# Fitting a nanobody to a thioredoxin domain

A phenylalanine sits in a loop just ahead of a pair of cysteines, offering an aromatic ring for a binder to pack against. It marks the site on our target, a thioredoxin domain-containing protein from unclassified Candidatus Omnitrophota. Every structure here is a computed model of the complex, and every binding outcome is a prediction drawn from such models.

Target sequence: MRKKFKVLAVVAVISTSSFVFGQSSPQAKVIAHYFHGSFRCVTCTNMEKYSKEAIETNFKDDLASGRLEFKAVNIEERGNEHFVDDYKLYTKSLILSRVKDGKEVKSKNLDKIWELARNKQKFMDYVTGEIREFMKDTQ

Starting nanobody (VHH): QVQLVESGGGLVQAGGSLRLSCAASGFLDDDYEWAWYRQAPGKEREWVAAISGRGGRTKYADSVKGRFTISRDNAKNTVYLQMNSLKPEDTAVYYCYVLSRYIYWGQGTQVTVSA

The two are predicted to dock like this:
Amino acid sequence: MRKKFKVLAVVAVISTSSFVFGQSSPQAKVIAHYFHGSFRCVTCTNMEKYSKEAIETNFKDDLASGRLEFKAVNIEERGNEHFVDDYKLYTKSLILSRVKDGKEVKSKNLDKIWELARNKQKFMDYVTGEIREFMKDTQ
Amino acid sequence: QVQLVESGGGLVQAGGSLRLSCAASGFLDDDYEWAWYRQAPGKEREWVAAISGRGGRTKYADSVKGRFTISRDNAKNTVYLQMNSLKPEDTAVYYCYVLSRYIYWGQGTQVTVSA
């Protein structure tokens, strides 16, 4: 959000906010990346859907605050090629990434998603539990 | 266990053509796709083209659209890349790639396009 002149700086500097010349408020955030290909199979589509549903159902406040974000990423699109090397991807994968100050400080591959892909409830419980554990590093 | 072996690379004059092949050994499940990637000296690997394992749906990078054609022969477990109107900037090691549940890479084949 870009601010112009006529700033209301007096009133709500509670956020301390967003001062024009490049204030940064470093926050830790978690990104859940679901990595997939160009041509979607049913299993691949379901795992994305279940991951998104688990996150939207169980992490509403974290999504609203921006502390958690879900991204589906096609590894075959230009500009995304680096993800295979960055995470040493060997499957279509759900990867949790913790970012502080614009830099990733931790990642985890949720590699049981393929084992659980045919059981929606177990899948969602696994993803939810892993994200809760991963987010404990918010300190 | 899948192994991918590329062939068909070589030296060609600008404007010329080459056809790359990649044969897979081992089992591929029904929900897979082929792709070609390439890596020029000093550059990061980039995606070039993909074809679905069923139905023959294709996608191409903008830099190769209209010049390259990806195709497959499922009976031979083989994917092809027909490269026409080659340019010096197409010079790279070309890698075969299969995405199923798992990601498989070939060893690469060199394509060199001289001016």
């Amino acid at each position: 959000m870009r601010k112009k002149f006529k700033v209301l700086a007096v009133v709500a500097v509670i956020s301390t906010s967003s001062f024009v010349f490049g204030q940064s408020s470093p926050q830790a955030k978690v990104i859940a990346h679901y990595f997939h290909g160009s041509f979607r199979c049913v299993t691949c589509t379901n795992m994305e859907k279940y991951s998104k549903e688990a996150i939207e159902t169980n992490f509403k406040d974290d999504l609203a605050s921006g502390r958690l974000e879900f991204k589906a990423v096609n590894i075959e699109e230009r500009g995304n090629e680096h993800f295979v090397d960055d995470y040493k991807l060997y499957t279509k994968s759900l990867i949790l990434s913790r970012v502080k100050d614009g830099k990733e400080v931790k990642s985890k591959n949720l590699d049981k998603i393929w084992e659980l892909a045919r059981n929606k409830q177990k899948f969602m419980d696994y993803v939810t539990g892993e994200i809760r554990e991963f987010m404990k590093d918010t300190q | 266990q899948v192994q991918l072996v590329e062939s068909g690379g070589g030296l060609v004059q600008a404007g010329g053509s080459l056809r790359l092949s990649c044969a897979a050994s081992g089992f591929l499940d029904d929900d897979y796709e082929w792709a070609w990637y390439r890596q020029a000296p000093g550059k990061e690997r980039e995606w070039v083209a993909a074809i679905s394992g069923r139905g023959g749906r294709t996608k191409y990078a903008d830099s190769v659209k209209g010049r390259f054609t990806i195709s497959r022969d499922n009976a031979k477990n083989t994917v092809y890349l027909q490269m026409n109107s080659l340019k010096p900037e197409d010079t790279a090691v070309y890698y075969c790639y299969v995405l199923s549940r798992y990601i498989y890479w070939g060893q690469g084949t060199q394509v060199t396009v001289s001016a």

Residues are numbered sequentially along each chain, not by an antibody scheme.

At the start, the binder's CDR1 and CDR2 gather around that phenylalanine, F39. Its framework meets target I75, E76, R78 and E81, while CDR3 runs along the target loop from L89 to K92. Each mutant is made from, and compared with, the running best, which is initially this design.

## The F39 loop and the edge of E76

The first mutant changes D to W at position 31, I to V at position 51, S to F at position 52 and L to Y at position 99. Computed binding goes down sharply, and the starting design stays.

Before the change, binder D31 rests on target C41, S52 on target F39 and L99 on target K92, while I51 only grazes F39. The new aromatic rings may crowd these contacts, but the mutant has no reliable placement in which to check this.

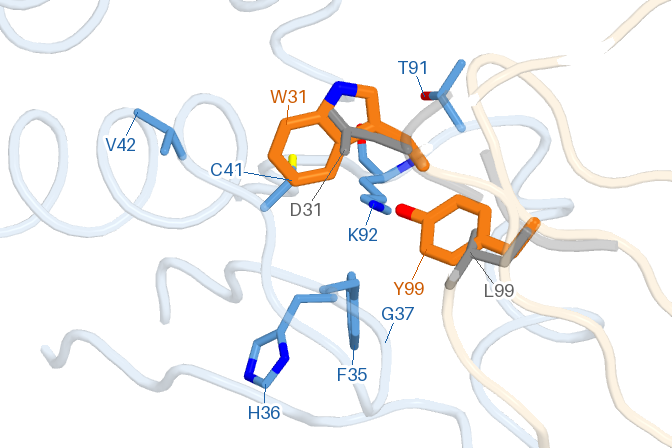
D to W at position 31 and L to Y at position 99, overlaid on the earlier pose near target C41 and K92, with old side chains gray, new ones orange and target residues blue. In every panel, a dashed line is a polar contact in that particular model; the text follows the consensus of the predictions, so the two can differ.

Next come S to N at position 52 and Y to F at position 97. The modelled interface improves, and both mutations enter the running best.

In CDR2, N52 packs against target F39 as serine did. In CDR3, F97 still lies against target E76 but lacks the hydroxyl that hydrogen-bonded to it, and binder L99 gains contact with target I75. A less polar ring may suit the neighbourhood of that isoleucine, although the two mutations' effects cannot be separated.

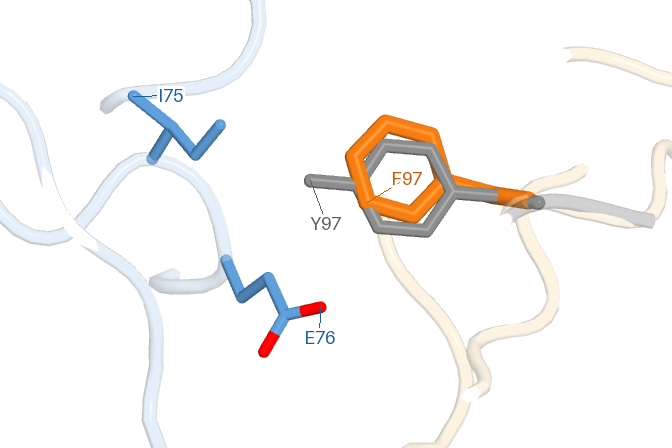
Y to F at position 97, beside target I75 and E76.

With T to I at position 58 and F to Y at position 97, computed binding goes down steeply, and neither mutation is kept.

Binder T58 had only brushed target F39, and F97 had rested on target E76. No dependable complex emerges for the mutant. Since Y97 is compatible with a defined interface in the starting design, the restored hydroxyl cannot simply be blamed.

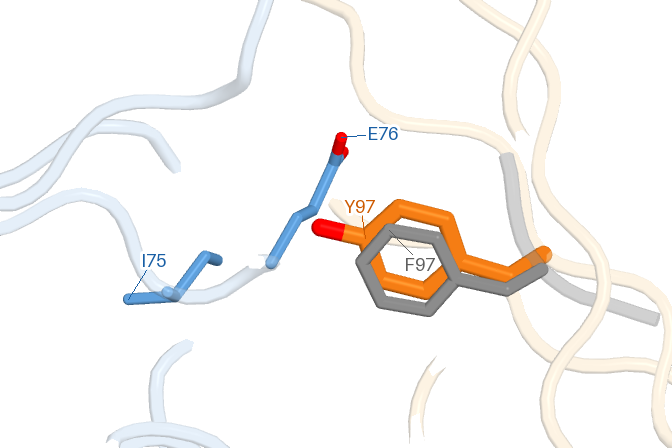
F to Y at position 97, with target I75 and E76.

Another mutant pairs F to Y at position 97 with Y to W at position 102. The modelled interface deteriorates badly, leaving the running best unchanged.

In the running best, F97 meets target E76 and Y102 lies against target Y90 and T91. Tryptophan's larger ring may fit that loop poorly. However, the mutant's position is uncertain, and it shares Y97 with the previous mutant, so either mutation could be responsible.

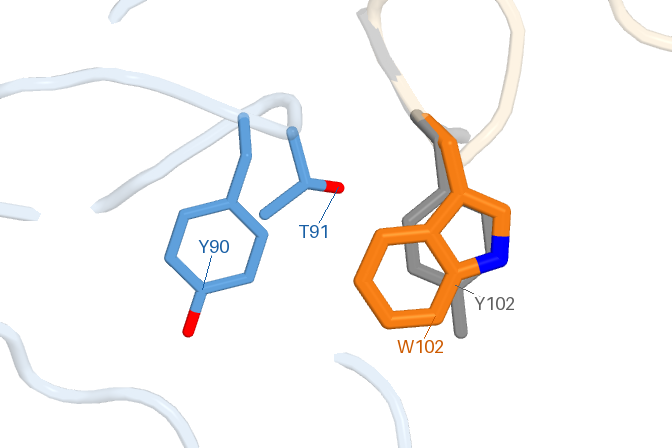
Y to W at position 102, next to target Y90 and T91.

Changing D to F at position 31, N to F at position 52, R to N at position 57 and K to Y at position 59 sends computed binding far down. The set is discarded.

Binder D31 had touched target C41, while N52, R57 and K59 surrounded target F39, with K59 also reaching S38. Arginine and lysine can lay their flexible carbon chains against a ring, a fit that rigid aromatics may not reproduce. Without a credible model of the mutant complex, this remains an inference.

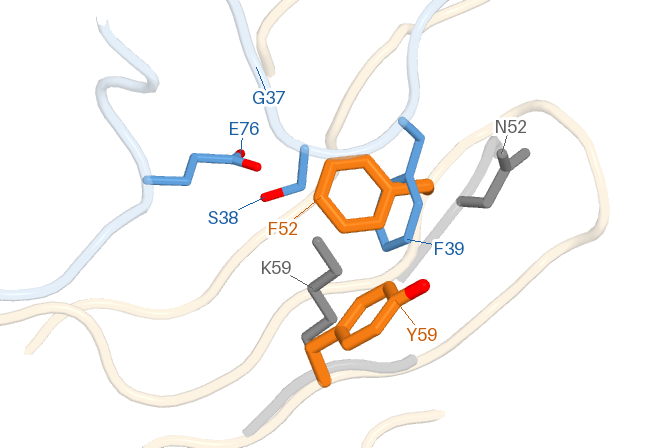
N to F at position 52 and K to Y at position 59, superimposed on the earlier pose near target S38 and F39.

The following mutant carries I to L at position 51, K to L at position 59, S to Y at position 100 and R to Y at position 101. Its modelled interface deteriorates greatly, and the running best holds.

In CDR2, I51 had skimmed target F39 and K59 had covered S38 and F39. In CDR3, S100 had lightly touched target K92, while R101 formed a backbone-to-backbone hydrogen bond with K92 and leaned on target W114. Adjacent tyrosines might disturb that backbone pairing, but the new contacts cannot be assigned.

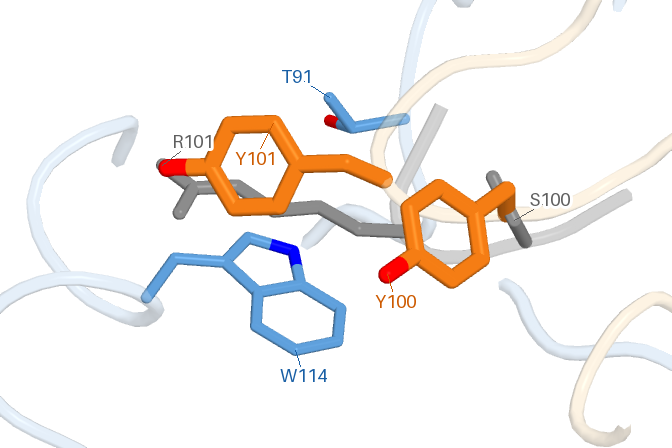
S to Y at position 100 and R to Y at position 101, laid onto the earlier pose by target T91 and W114.

## Around E76 and the L89 to K92 loop

A single CDR1 mutation, E to H at position 33, makes computed binding go up. H33 joins the running best.

Binder E33 had hydrogen-bonded to the backbone of target S38 and F39, but held its negative charge close to target E76. Histidine keeps the packing against G37, F39 and E76 and hydrogen-bonds to E76 instead. Binder W47 also gains a hydrogen bond to E76.

There are costs: binder Y37 loses its bond to the target I75 backbone and its contact with E81, and binder A50 eases away from target F39. Replacing charge repulsion with a hydrogen bond appears to outweigh them.

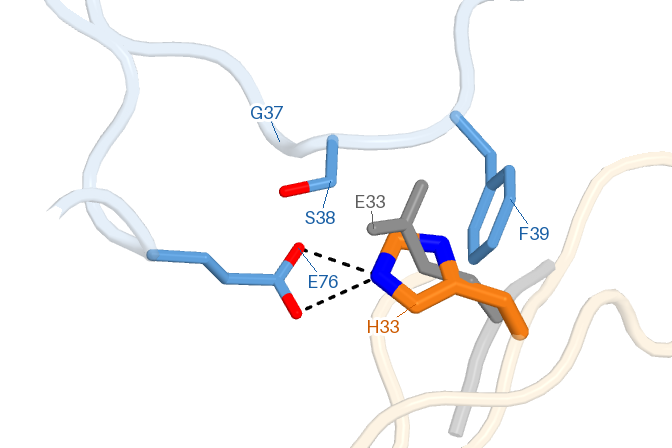
E to H at position 33, among target G37, S38, F39 and E76.

After A to L at position 35 and I to A at position 51, the modelled interface deteriorates severely. Both mutations are dropped.

Binder A35 had only marginal contact with target E76, as had I51 with target F39. The mutant cannot be placed reliably, so contacts do not explain the loss. Adding bulk at one position and removing it at the other may upset the nanobody's own packing.

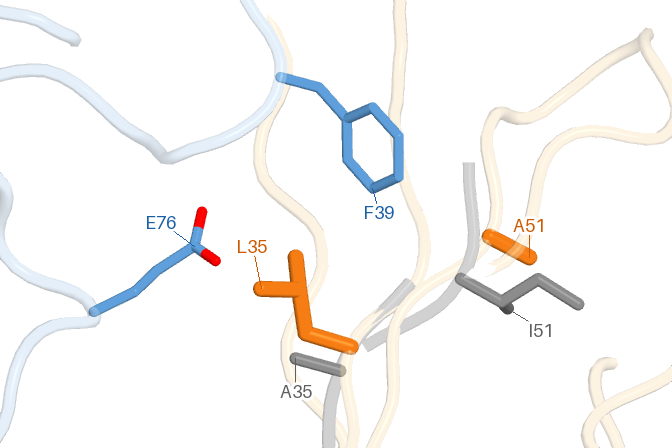
A to L at position 35 and I to A at position 51, near target F39 and E76.

I to V at position 103 is tested alone. Computed binding goes down by a wide margin, so isoleucine stays.

This CDR3 residue packs against target L89, Y90 and T91, and its backbone hydrogen-bonds to that of Y90. Valine is just one carbon smaller, yet gives no convincing complex. Isoleucine's reach may be needed to seat this stretch of backbone against the target.

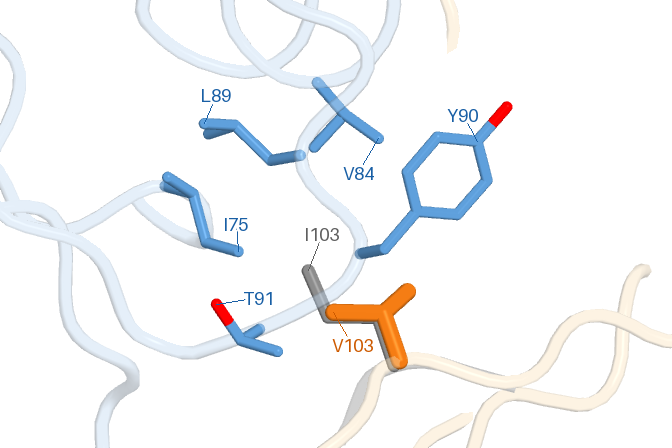
I to V at position 103, with target I75, V84, L89, Y90 and T91.

When the mutation is F to R at position 97, the modelled interface deteriorates heavily, and F97 is retained.

In the running best, the ring touches target I75 and E76 only lightly. Arginine forms a salt bridge with E76, and binder L99 gains packing on I75, but binder W47 loses its hydrogen bond to E76. The salt bridge may compete with that bond, or fail to repay the cost of stripping water from a charged group.

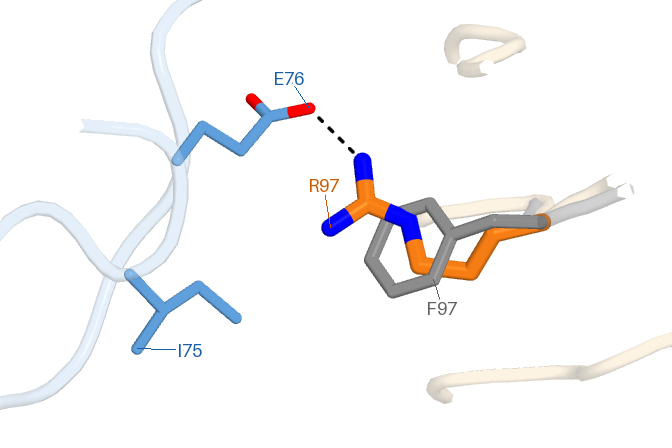
F to R at position 97, alongside target I75 and E76.

The next mutant combines D to E at position 29, G to N at position 53, R to G at position 57 and S to G at position 100. Computed binding goes up, and all four mutations are carried forward.

Binder positions 29 and 53 make no lasting target contact before or after, and G57 gives up most of arginine's contact with target F39. Where S100 had only grazed target K92, G100 hydrogen-bonds to it through the binder backbone, and binder Y102 picks up contact with target Y90. Glycine's flexibility plausibly lets CDR3 settle against this loop, though no mutant isolates its contribution.

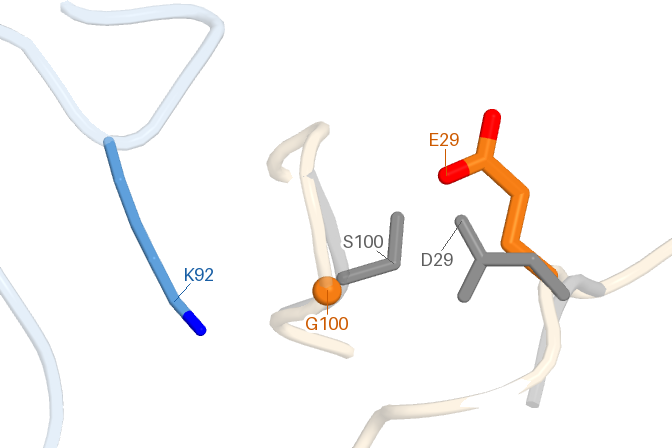
S to G at position 100 and D to E at position 29, with target K92.

Together, K to A at position 59, L to I at position 99, R to L at position 101 and Y to I at position 102 drive computed binding far down. None is adopted.

Binder K59 had packed against target S38 and F39 and hydrogen-bonded to the S38 backbone. In CDR3, L99 met target I75 and K92, R101 met K92 and W114, and Y102 met Y90 and T91. Shorter or differently branched side chains probably give up much of this contact, although the mutant's arrangement is unresolved.

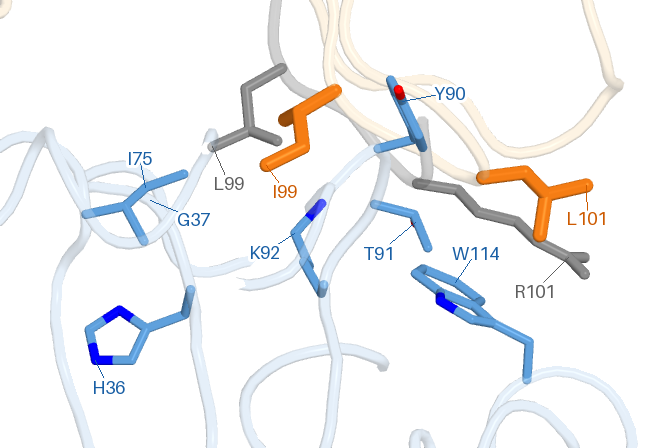
L to I at position 99 and R to L at position 101, near target I75, K92 and W114.

## Between F39 and K92

With H to E at position 33, the modelled interface deteriorates, so the running best keeps histidine.

Glutamate recovers its bonds to the backbone of target S38 and F39. Binder Y37 again bonds to the target I75 backbone, and binder W47 gains packing on target R78 and E81. However, like charges are neighbours once more, target E76 loses its hydrogen bonds from binder H33 and W47, and binder G100 loses its bond to target K92. This reversal supports the inference that complementing E76 matters more than the recovered contacts.

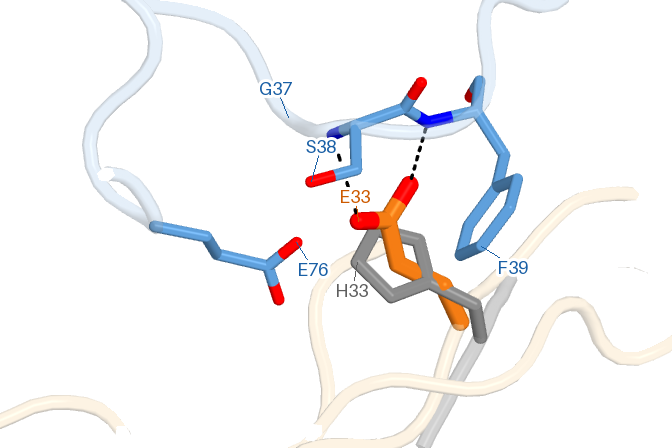
H to E at position 33, beside target G37, S38, F39 and E76.

A further mutant has H to R at position 33, N to Y at position 52, T to V at position 58 and Y to F at position 102. Computed binding goes down drastically, and it is set aside.

Binder H33 had bonded to target E76, N52 and more faintly T58 had touched target F39, and Y102 had lain along target Y90 and T91. Arginine complements E76 in charge, but it and Y52 may overfill the space around F39. No trustworthy pose is available to test that idea.

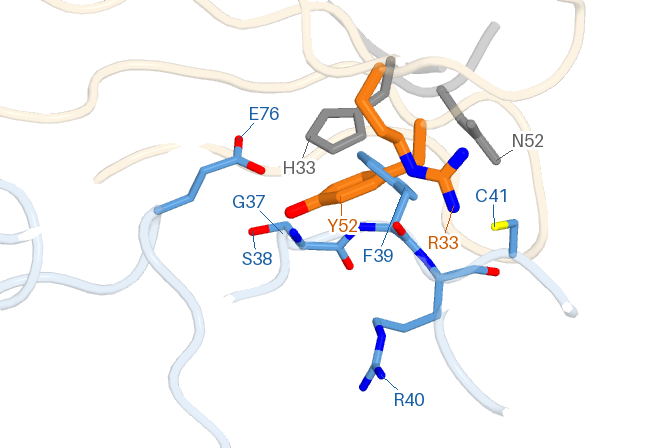
H to R at position 33 and N to Y at position 52, overlaid on the earlier pose around target F39 and E76.

For A to V at position 50, N to D at position 52, G to Y at position 100 and I to L at position 103, the modelled interface deteriorates sharply. The running best is unchanged.

Binder A50 had skimmed target F39 and E76, N52 had rested on F39, and G100 and I103 had engaged the target loop from L89 to K92. The new contacts are unknown. A charge beside F39, lost glycine flexibility or altered branching at position 103 could each contribute.

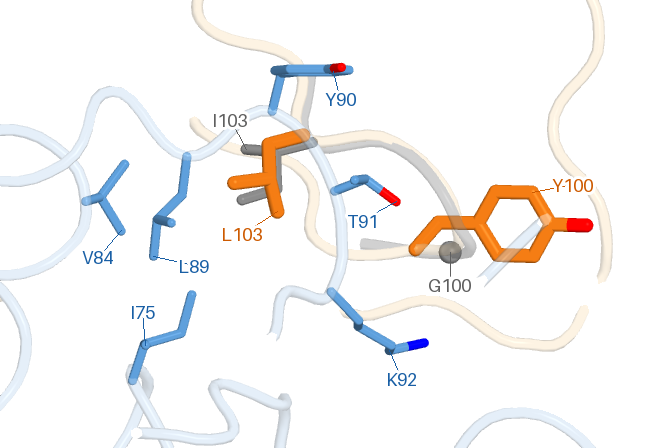
G to Y at position 100 and I to L at position 103, along target L89, Y90, T91 and K92.

Pairing N to M at position 52 with L to K at position 99 takes computed binding a long way down, and neither is kept.

Binder N52 had contacted target F39, and L99 had packed against target I75 and K92. Lysine would bring a charge to a hydrophobic contact, close to another lysine. This is a plausible penalty, but the mutant finds no well-defined position, and methionine may share the blame.

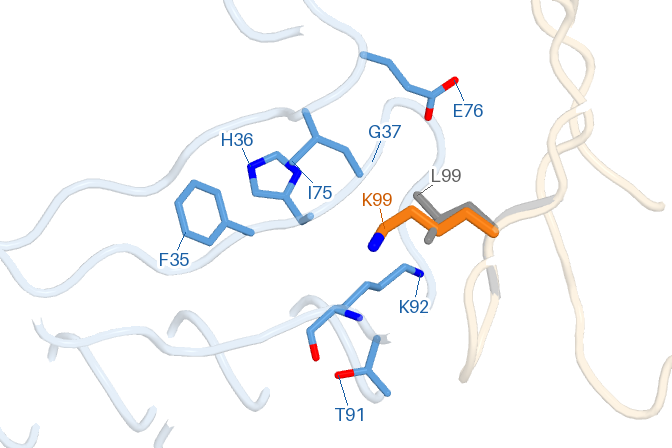
L to K at position 99, superimposed on the earlier pose near target I75, E76 and K92.

## The whole interface

The overall best design carries E29, H33, N52, N53, G57, F97 and G100 in place of the starting residues. Its computed binding is far above that of the start, and its interface is predicted with confidence.

Final sequence: QVQLVESGGGLVQAGGSLRLSCAASGFLEDDYHWAWYRQAPGKEREWVAAINNRGGGTKYADSVKGRFTISRDNAKNTVYLQMNSLKPEDTAVYYCFVLGRYIYWGQGTQVTVSA

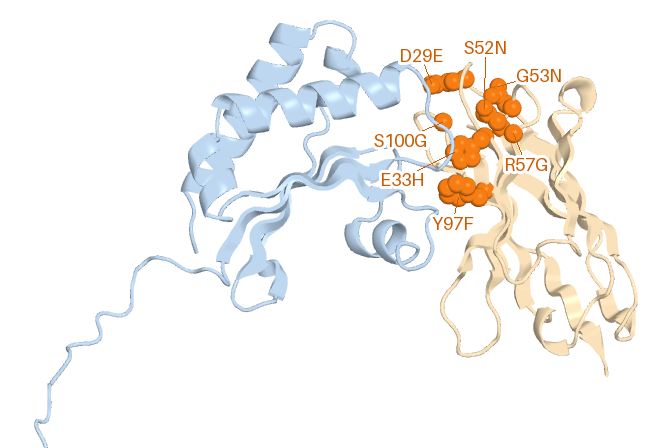
The final complex, with the target pale blue, the binder pale orange and side chains that differ from the start as orange spheres.

Around target E76, the predictions favor hydrogen-bond donors: binder H33, the best-supported mutation, together with framework W47. They disfavor glutamate at position 33 and prefer phenylalanine to arginine at position 97, despite arginine's salt bridge. The framework also contributes a backbone hydrogen bond from W47 to target E81 and a salt bridge from R45 to target D85.

Along the target loop from L89 to K92, they favor a CDR3 that combines backbone hydrogen bonds with close packing: hydrophobic L99, flexible G100, R101 reaching target W114, aromatic Y102 and I103, where even valine is a poor substitute.

At target F39, they favor a compact polar residue at binder position 52 and the long, flexible K59, with D31 resting on nearby target C41. Every mutant that puts a bulky side chain at position 52 or 100 has much lower computed binding, though always alongside other mutations, so added bulk at those positions is best treated with caution.